# Nanobody design against signal recognition particle 19 kDa protein

The target is signal recognition particle 19 kDa protein from Methanobacteriaceae.

Target sequence: MNLIIWPTYLDSRKSRSEGRRVPLEYAVESPTASEILRAARKLQLEASMESDRAYPPSWWESSGRVVVEYNGKKSELLPKIARLVRSSRKR

Starting nanobody, numbered sequentially along its chain: QVQLQESGGGLVQAGGSLRLSCAASGRGLSNLQIGWFRQAPGTEREFVAAILWSEGLTYYADSVKGRFTISIDKAKNTVYLQMNSLKPEDTAVYYCAAADIKSLAEEFQYWGQGTQVTVSS

Computed backbone of the complex, before any changes:
Amino acid sequence: MNLIIWPTYLDSRKSRSEGRRVPLEYAVESPTASEILRAARKLQLEASMESDRAYPPSWWESSGRVVVEYNGKKSELLPKIARLVRSSRKR
Amino acid sequence: QVQLQESGGGLVQAGGSLRLSCAASGRGLSNLQIGWFRQAPGTEREFVAAILWSEGLTYYADSVKGRFTISIDKAKNTVYLQMNSLKPEDTAVYYCAAADIKSLAEEFQYWGQGTQVTVSS
Repeated sequence: MNLIIWPTYLDSRKSRSEGRRVPLEYAVESPTASEILRAARKLQLEASMESDRAYPPSWWESSGRVVVEYNGKKSELLPKIARLVRSSRKR
Repeated sequence: QVQLQESGGGLVQAGGSLRLSCAASGRGLSNLQIGWFRQAPGTEREFVAAILWSEGLTYYADSVKGRFTISIDKAKNTVYLQMNSLKPEDTAVYYCAAADIKSLAEEFQYWGQGTQVTVSS
């Protein structure tokens, strides 16, 4: 099954009504599609990036998106991706 | 310089349990994702399970979800794979592997020597 992951889903700067789909405790400031792609691949998932896509509720922000092969629930996967992106960032 | 040493492999009957251990040493262990791959004769090496050292995030291959549990004892620098409800299809050489999560590299860079697990019917 192919799941679509928009950077907005993980973005700590967005409210849930604006598109965030993970709790703030897991979210990341301004996540990129590239970071999400690398995180998905580090989780051993088949993934690809579509760089020229815009999230429909904010179509003017051309963020790209990541397509992931995953046989589970998106609600299970998104927090794992977010936590891995956060853990991968330098501090 | 991360070194990995597996132990705990052996022969077990179907339905049984085994626990594999992976002792890690070296520098930068807190930056690792560390886990297990397995390879049966005539097949490609496949991912089994992994855990992030510092924050404990776990993830599993679909084929082992619900039966295998990965865990870490940071005081002993050791990662465990508890394998329950073993099936003959789980027979393989199991390799401990690790990767630096801060690296842009997506593949595991450090590998142990492997430990044989054989599940008899």

None of these binders was made or tested, so every structure and binding effect is a prediction.

## 1. What does Leu57→Asn do to the starting nanobody?

Computed binding goes down sharply. Leu57, in the binder's CDR2, rests against target Lys80 and Arg83, whose long side chains offer greasy stems beneath their charged tips. Polar asparagine probably suits that surface poorly, though the mutant has no reliable pose to inspect.

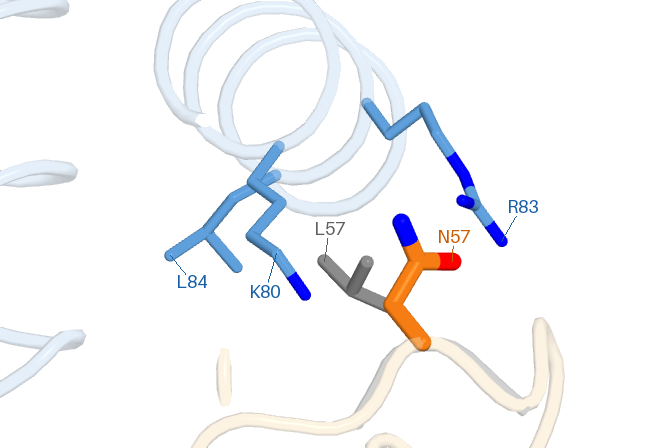
Leu57→Asn overlaid on the earlier pose near target Lys80, Arg83 and Leu84, with the old side chain gray, the new one orange and target residues blue. In every panel, a dashed line is a polar contact in that particular model; the discussion ignores those that don't recur across predictions.

## 2. How does Tyr59→Trp fare?

Computed binding goes up, and this mutant becomes the working design. In CDR2, tyrosine hydrogen-bonds to the backbone of target Lys42 and lies against Leu43. Tryptophan does both and also packs against Lys42. The broader ring plausibly buries more surface, outweighing a contact lost between binder Glu106 and target Arg38.

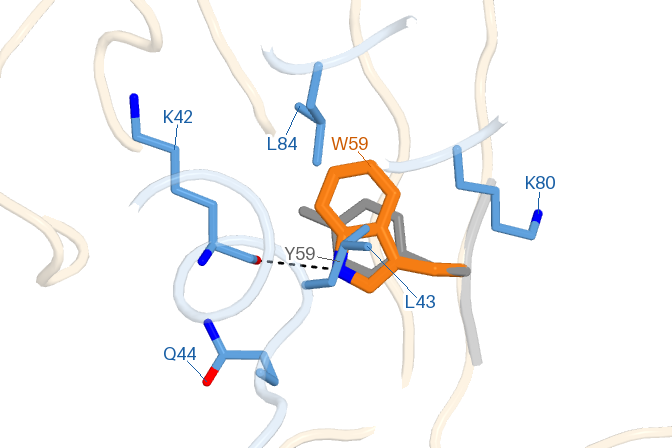
Tyr59→Trp with target Lys42, Leu43, Gln44, Lys80 and Leu84.

## 3. What follows from Leu57→Asn + Leu104→Ile + Glu106→Gln?

Computed binding goes far down, and no dependable pose emerges. In CDR3, Leu104 had touched target Arg38, and glutamine lacks the charge behind Glu106's salt bridge to target Arg41. Leu57→Asn was damaging alone, so this mutant says little about the other two edits.

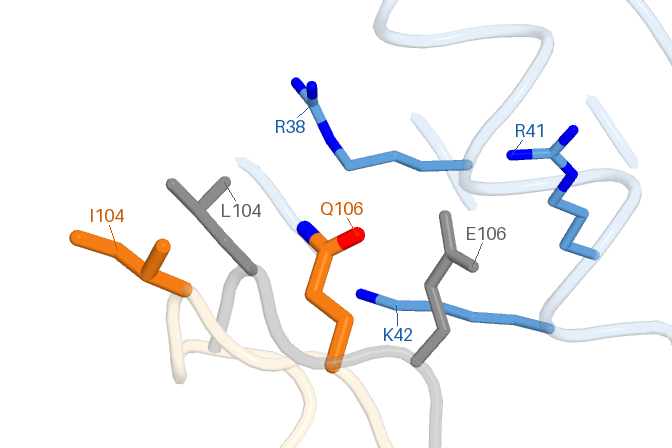
Glu106→Gln and Leu104→Ile overlaid on the earlier pose near target Arg38, Arg41 and Lys42.

## 4. What is the effect of Ile101→Gln?

It sends computed binding down. The backbone of this CDR3 residue hydrogen-bonds to target Lys42 and Ser88. With glutamine, the Ser88 bond disappears and one to Ser87 forms. A flexible polar side chain may fit here less snugly than isoleucine.

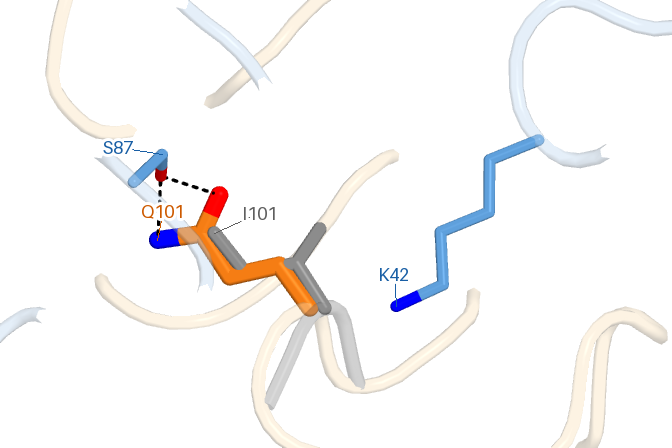
Ile101→Gln with target Lys42 and Ser87.

## 5. How does the interface respond to Trp59→Ile?

Computed binding goes down steeply. Isoleucine still touches target Leu43 but gives up both the packing and the hydrogen bond at Lys42. New contacts, from binder Gln33 to the target's Lys42 backbone and from binder Lys102 to target Arg91, do not compensate. Hydrophobicity alone seems insufficient here.

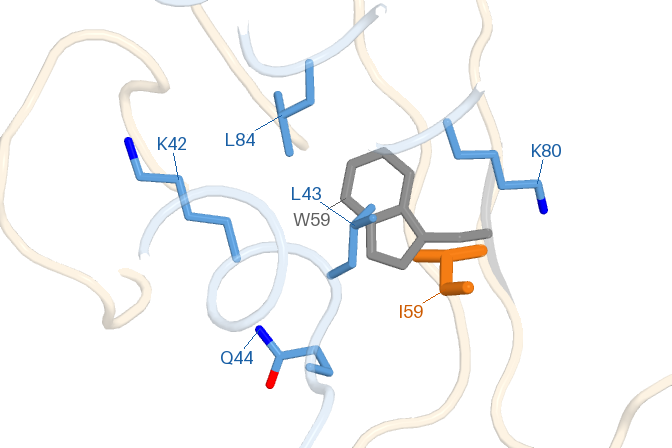
Trp59→Ile with target Lys42, Leu43, Gln44, Lys80 and Leu84.

## 6. What comes of Leu57→Gln + Ser103→Asp + Leu104→Ile?

Computed binding goes down heavily, with no trustworthy pose. The original residues contacted target Lys80 and Arg83 (Leu57), Lys42 (Ser103's backbone) and Arg38 (Leu104). Another polar amide at position 57 is a reasonable suspect, but the three edits cannot be separated.

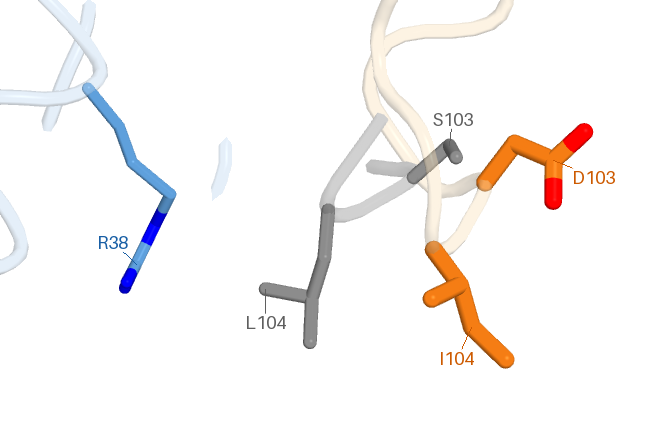
Leu104→Ile and Ser103→Asp overlaid on the earlier pose near target Arg38.

## 7. Where does Leu104→Asp lead?

Computed binding goes up, and the edit joins Trp59 in the working design. Leucine leaned on target Arg38, whereas aspartate only grazes it, so direct contacts do not explain the gain. A polar residue may simply be more comfortable beside this positively charged helix.

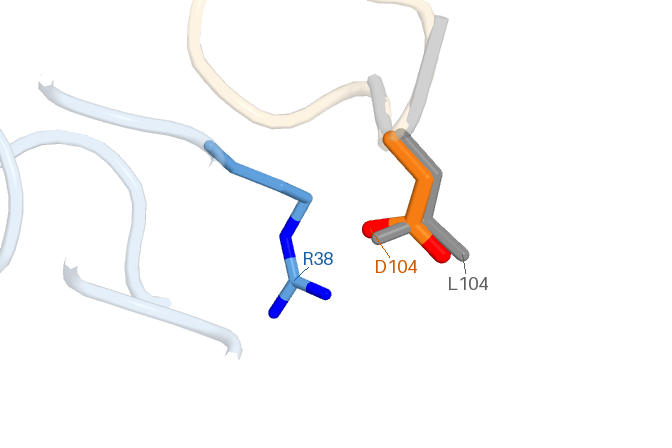
Leu104→Asp with target Arg38.

## 8. What happens with Ile101→Thr?

Computed binding goes sharply down. In the working design, isoleucine packs against target Lys42 and Leu84. Threonine loses both contacts and the backbone bond to Ser88, keeping only the one to Lys42, while binder Lys102 shifts its contacts. Together with the glutamine mutant, this suggests a need for nonpolar bulk.

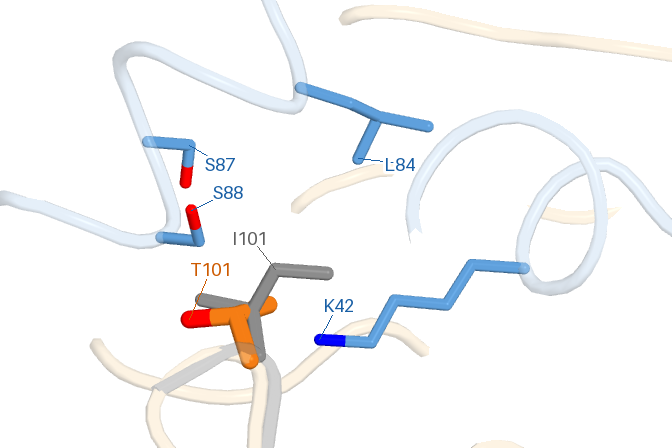
Ile101→Thr with target Lys42, Leu84, Ser87 and Ser88.

## 9. How does Trp59→Phe compare?

Computed binding goes down. Phenylalanine keeps target Leu43 and trades Lys42 for Leu45 and Tyr70. Elsewhere, binder Gln33 bonds to the target's Lys42 backbone and binder Phe108 meets target Gln44. These gains leave the loss unexplained, although phenylalanine does lack tryptophan's breadth and hydrogen-bond donor.

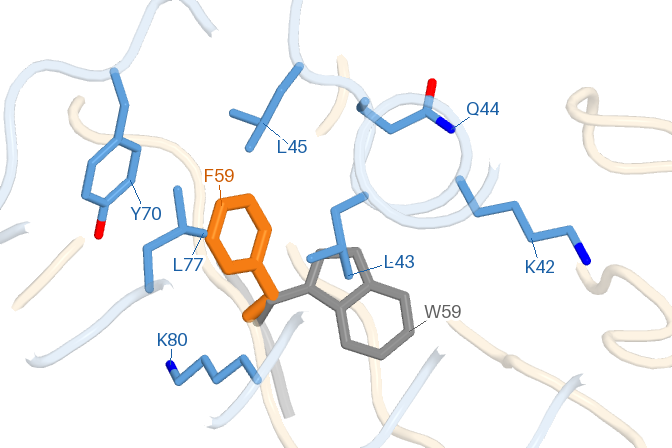
Trp59→Phe with target Lys42, Leu43, Gln44, Leu45, Tyr70, Leu77 and Lys80.

## 10. What does Lys102→Ser change?

With this edit, computed binding goes down. From CDR3, lysine hydrogen-bonds to the backbone of target Ser87 and Arg89 and lies along Lys90. Serine merely brushes the target's tail, probably because it is too short. A new contact between binder Asp104 and target Arg38 does not offset this.

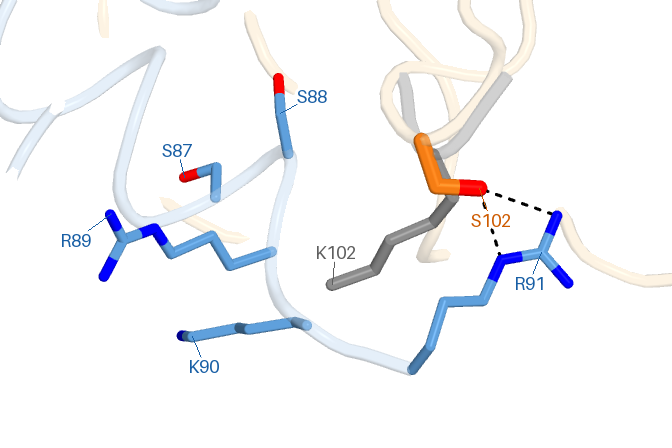
Lys102→Ser with target Ser87, Ser88, Arg89, Lys90 and Arg91.

## 11. How does Leu52→Ile + Asp104→His + Phe108→Leu turn out?

Computed binding goes down by a wide margin, and the pose becomes uncertain. Leu52, in CDR2, had packed against target Leu84, while CDR3's Asp104 and Phe108 only skimmed target Arg38 and Gln44. No single edit can be blamed.

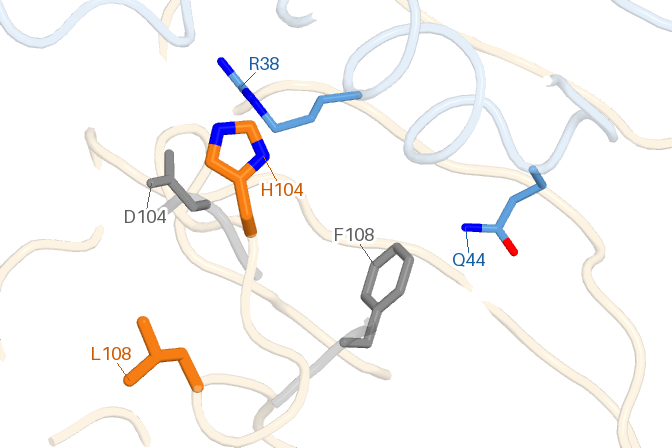
Asp104→His and Phe108→Leu overlaid on the earlier pose near target Arg38 and Gln44.

## 12. What about Leu52→Thr + Trp59→Lys + Glu106→Trp?

Computed binding goes far down, leaving no credible pose. The edits replace the binder's partners for target Leu84, for Lys42 and Leu43, and for Arg41. Putting lysine against a partly greasy, positively charged surface is a plausible cause, but it is not tested alone.

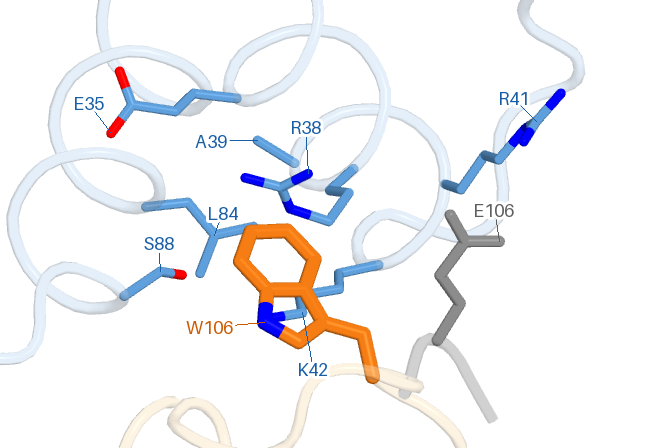
Glu106→Trp overlaid on the earlier pose near target Glu35, Arg38, Ala39, Arg41, Lys42, Leu84 and Ser88.

## 13. What results from Gln33→Tyr + Asp104→Tyr + Glu106→Gln?

Computed binding goes down steeply, and the binder cannot be placed with confidence. Gln33, in CDR1, had scarcely reached target Lys42. The mutant adds two bulky rings and removes two negative charges near target Arg38 and Arg41, so crowding, charge or both could matter.

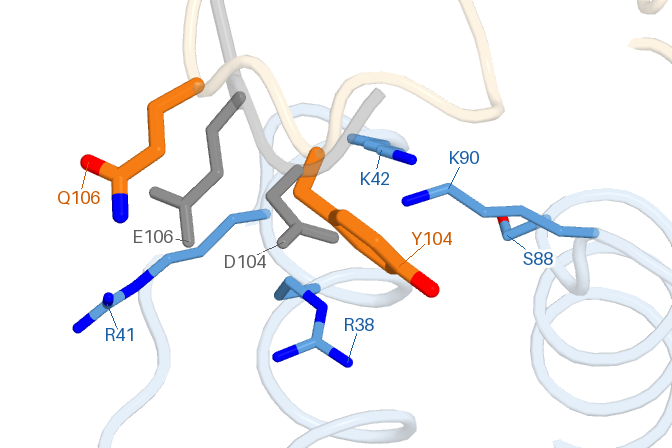
Glu106→Gln and Asp104→Tyr overlaid on the earlier pose near target Arg38, Arg41, Lys42, Ser88 and Lys90.

## 14. What does Gln33→Leu + Lys102→Arg + Glu106→Thr do?

Computed binding goes up, and all three edits enter the working design. Leu33 packs against target Lys42, which glutamine hardly touched. Arg102 lies along target Ser88 and Arg91 and bonds to the Lys90 backbone, replacing lysine's bonds to Ser87 and Arg89. Thr106 gives up the salt bridge but packs against target Arg38 and Arg41.

Elsewhere, binder Phe37 meets target Gln44, and Trp59 gains target Leu45 and a bond to the Leu43 backbone, while Ile101 loses its bond to target Ser88. The credit belongs to the combination.

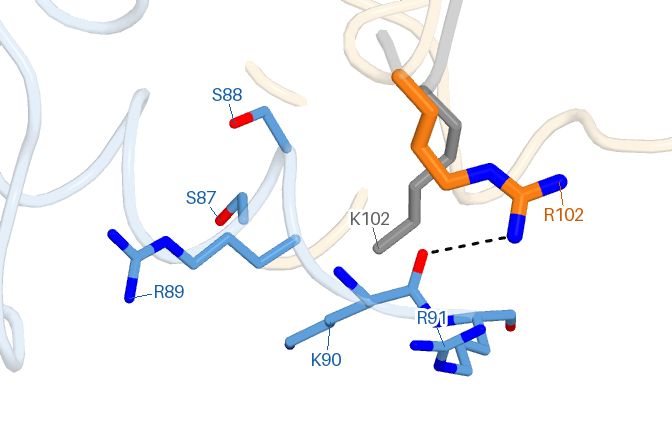
Lys102→Arg with target Ser87, Ser88, Arg89, Lys90 and Arg91.

## 15. How does Leu33→Tyr play out?

Computed binding goes down sharply. Tyrosine still packs against target Lys42, and binder Ile101 now does too, while Arg102 loses its bond to the target's Lys90 backbone. These small changes hardly explain so large a drop, though the ring may be too bulky here.

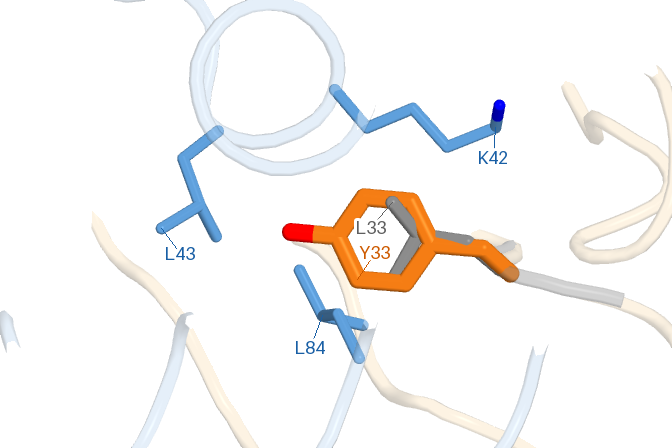
Leu33→Tyr with target Lys42, Leu43 and Leu84.

## 16. What is the outcome of Ser103→His?

Computed binding stays about the same, so the working design keeps serine. Both residues bond to target Lys42 through their backbone, which probably explains the tolerance. Binder Arg102 again loses its bond to target Lys90, this time at no evident cost.

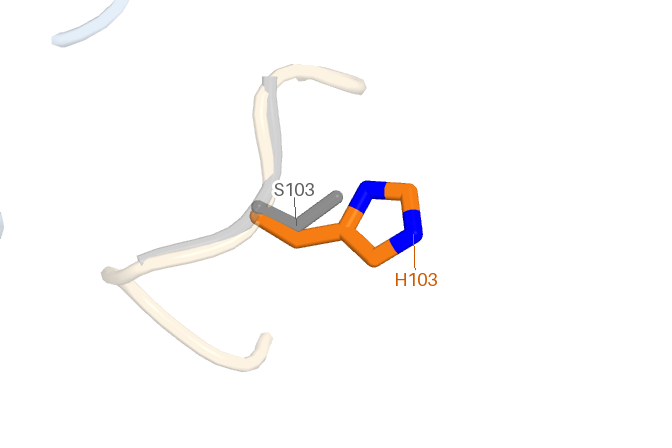
Ser103→His, with no target residue near enough to draw.

## 17. What follows from Trp59→Gly?

Computed binding goes down. Tryptophan now bonds to the backbone of target Leu43 and packs against Leu43, Leu45, Tyr70, Leu77 and Lys80. Glycine makes no lasting contact, presumably leaving that patch uncovered. The salt bridge from binder Lys65 to target Glu76 and the bond from binder Ala105 to target Lys42 also vanish, and new bonds to target Asn71 and Ser88 do not make up for the losses.

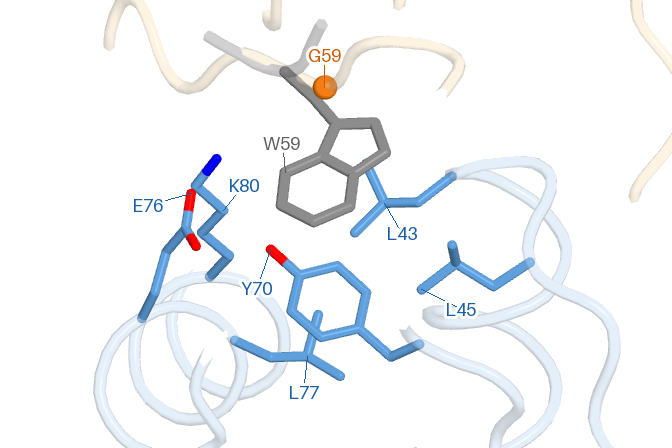
Trp59→Gly with target Leu43, Leu45, Tyr70, Glu76, Leu77 and Lys80.

## 18. How does Asp104→Thr fare?

Computed binding holds roughly level, and aspartate stays. By now Asp104 both packs against target Arg38 and forms a salt bridge with it; threonine keeps only the packing. A backbone bond to target Lys42 passes from binder Ala105 to Asp100, and Arg102's bond to target Lys90 drops out. Being small and polar may matter more here than carrying a charge.

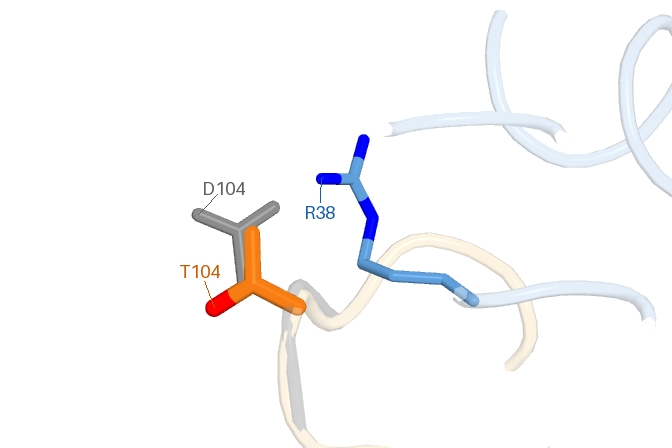
Asp104→Thr with target Arg38.

## 19. What happens with Leu52→Val?

Computed binding is essentially unchanged, so leucine remains. The shorter valine only grazes target Leu84, which leucine packed against, and Ser87. Bonds from binder Glu55 to target Ser87 and from Ala105 to target Lys42 disappear too, suggesting some slack in these contacts.

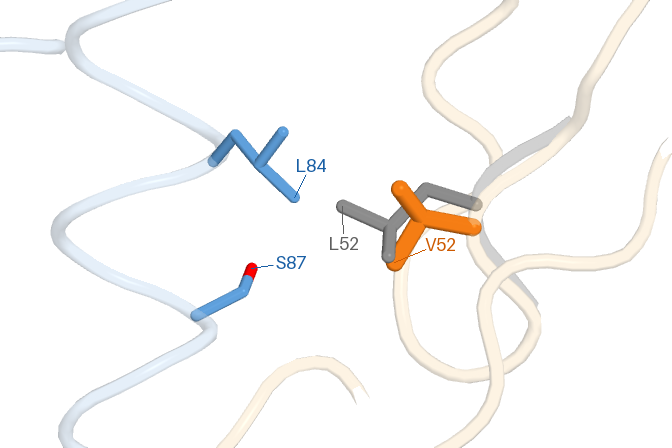
Leu52→Val with target Leu84 and Ser87.

## What this target wants from a binder

The best design is mutant 14, carrying Gln33→Leu + Tyr59→Trp + Lys102→Arg + Leu104→Asp + Glu106→Thr. Its computed binding is far above the starting nanobody's, and its interface is modelled with confidence.

Final sequence: QVQLQESGGGLVQAGGSLRLSCAASGRGLSNLLIGWFRQAPGTEREFVAAILWSEGLTWYADSVKGRFTISIDKAKNTVYLQMNSLKPEDTAVYYCAAADIRSDATEFQYWGQGTQVTVSS

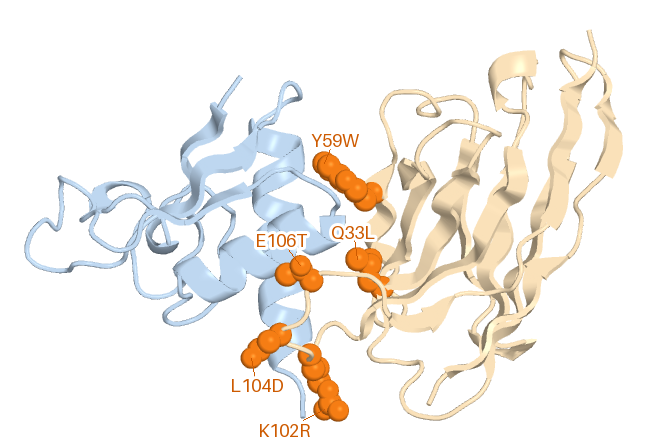
The final complex, with the target pale blue, the binder pale orange and the side chains that differ from the start as orange spheres.

The predictions favor nonpolar cover for the target's leucines and the stems of its basic residues. Binder position 59 does best with tryptophan, over target Leu43, Leu45, Tyr70, Leu77 and Lys80. Position 57 favors leucine against target Lys80 and Arg83, and position 101 favors isoleucine against target Leu84, Ser87 and Ser88.

Around that core, the predictions favor a long hydrogen-bond donor at binder position 102 to reach the target's tail, and a small polar residue at 104 beside target Arg38. Leu33 and Thr106 are supported as part of a combination with Arg102. Binder position 103 tolerates histidine, and 52 tolerates valine.

The edits to avoid, on these predictions, are polar replacements at binder positions 57 and 101, smaller residues at 59, serine at 102 and tyrosine at 33. Although the target's surface is rich in positive charge, the salt bridges to its Arg38 and Arg41 each appear dispensable.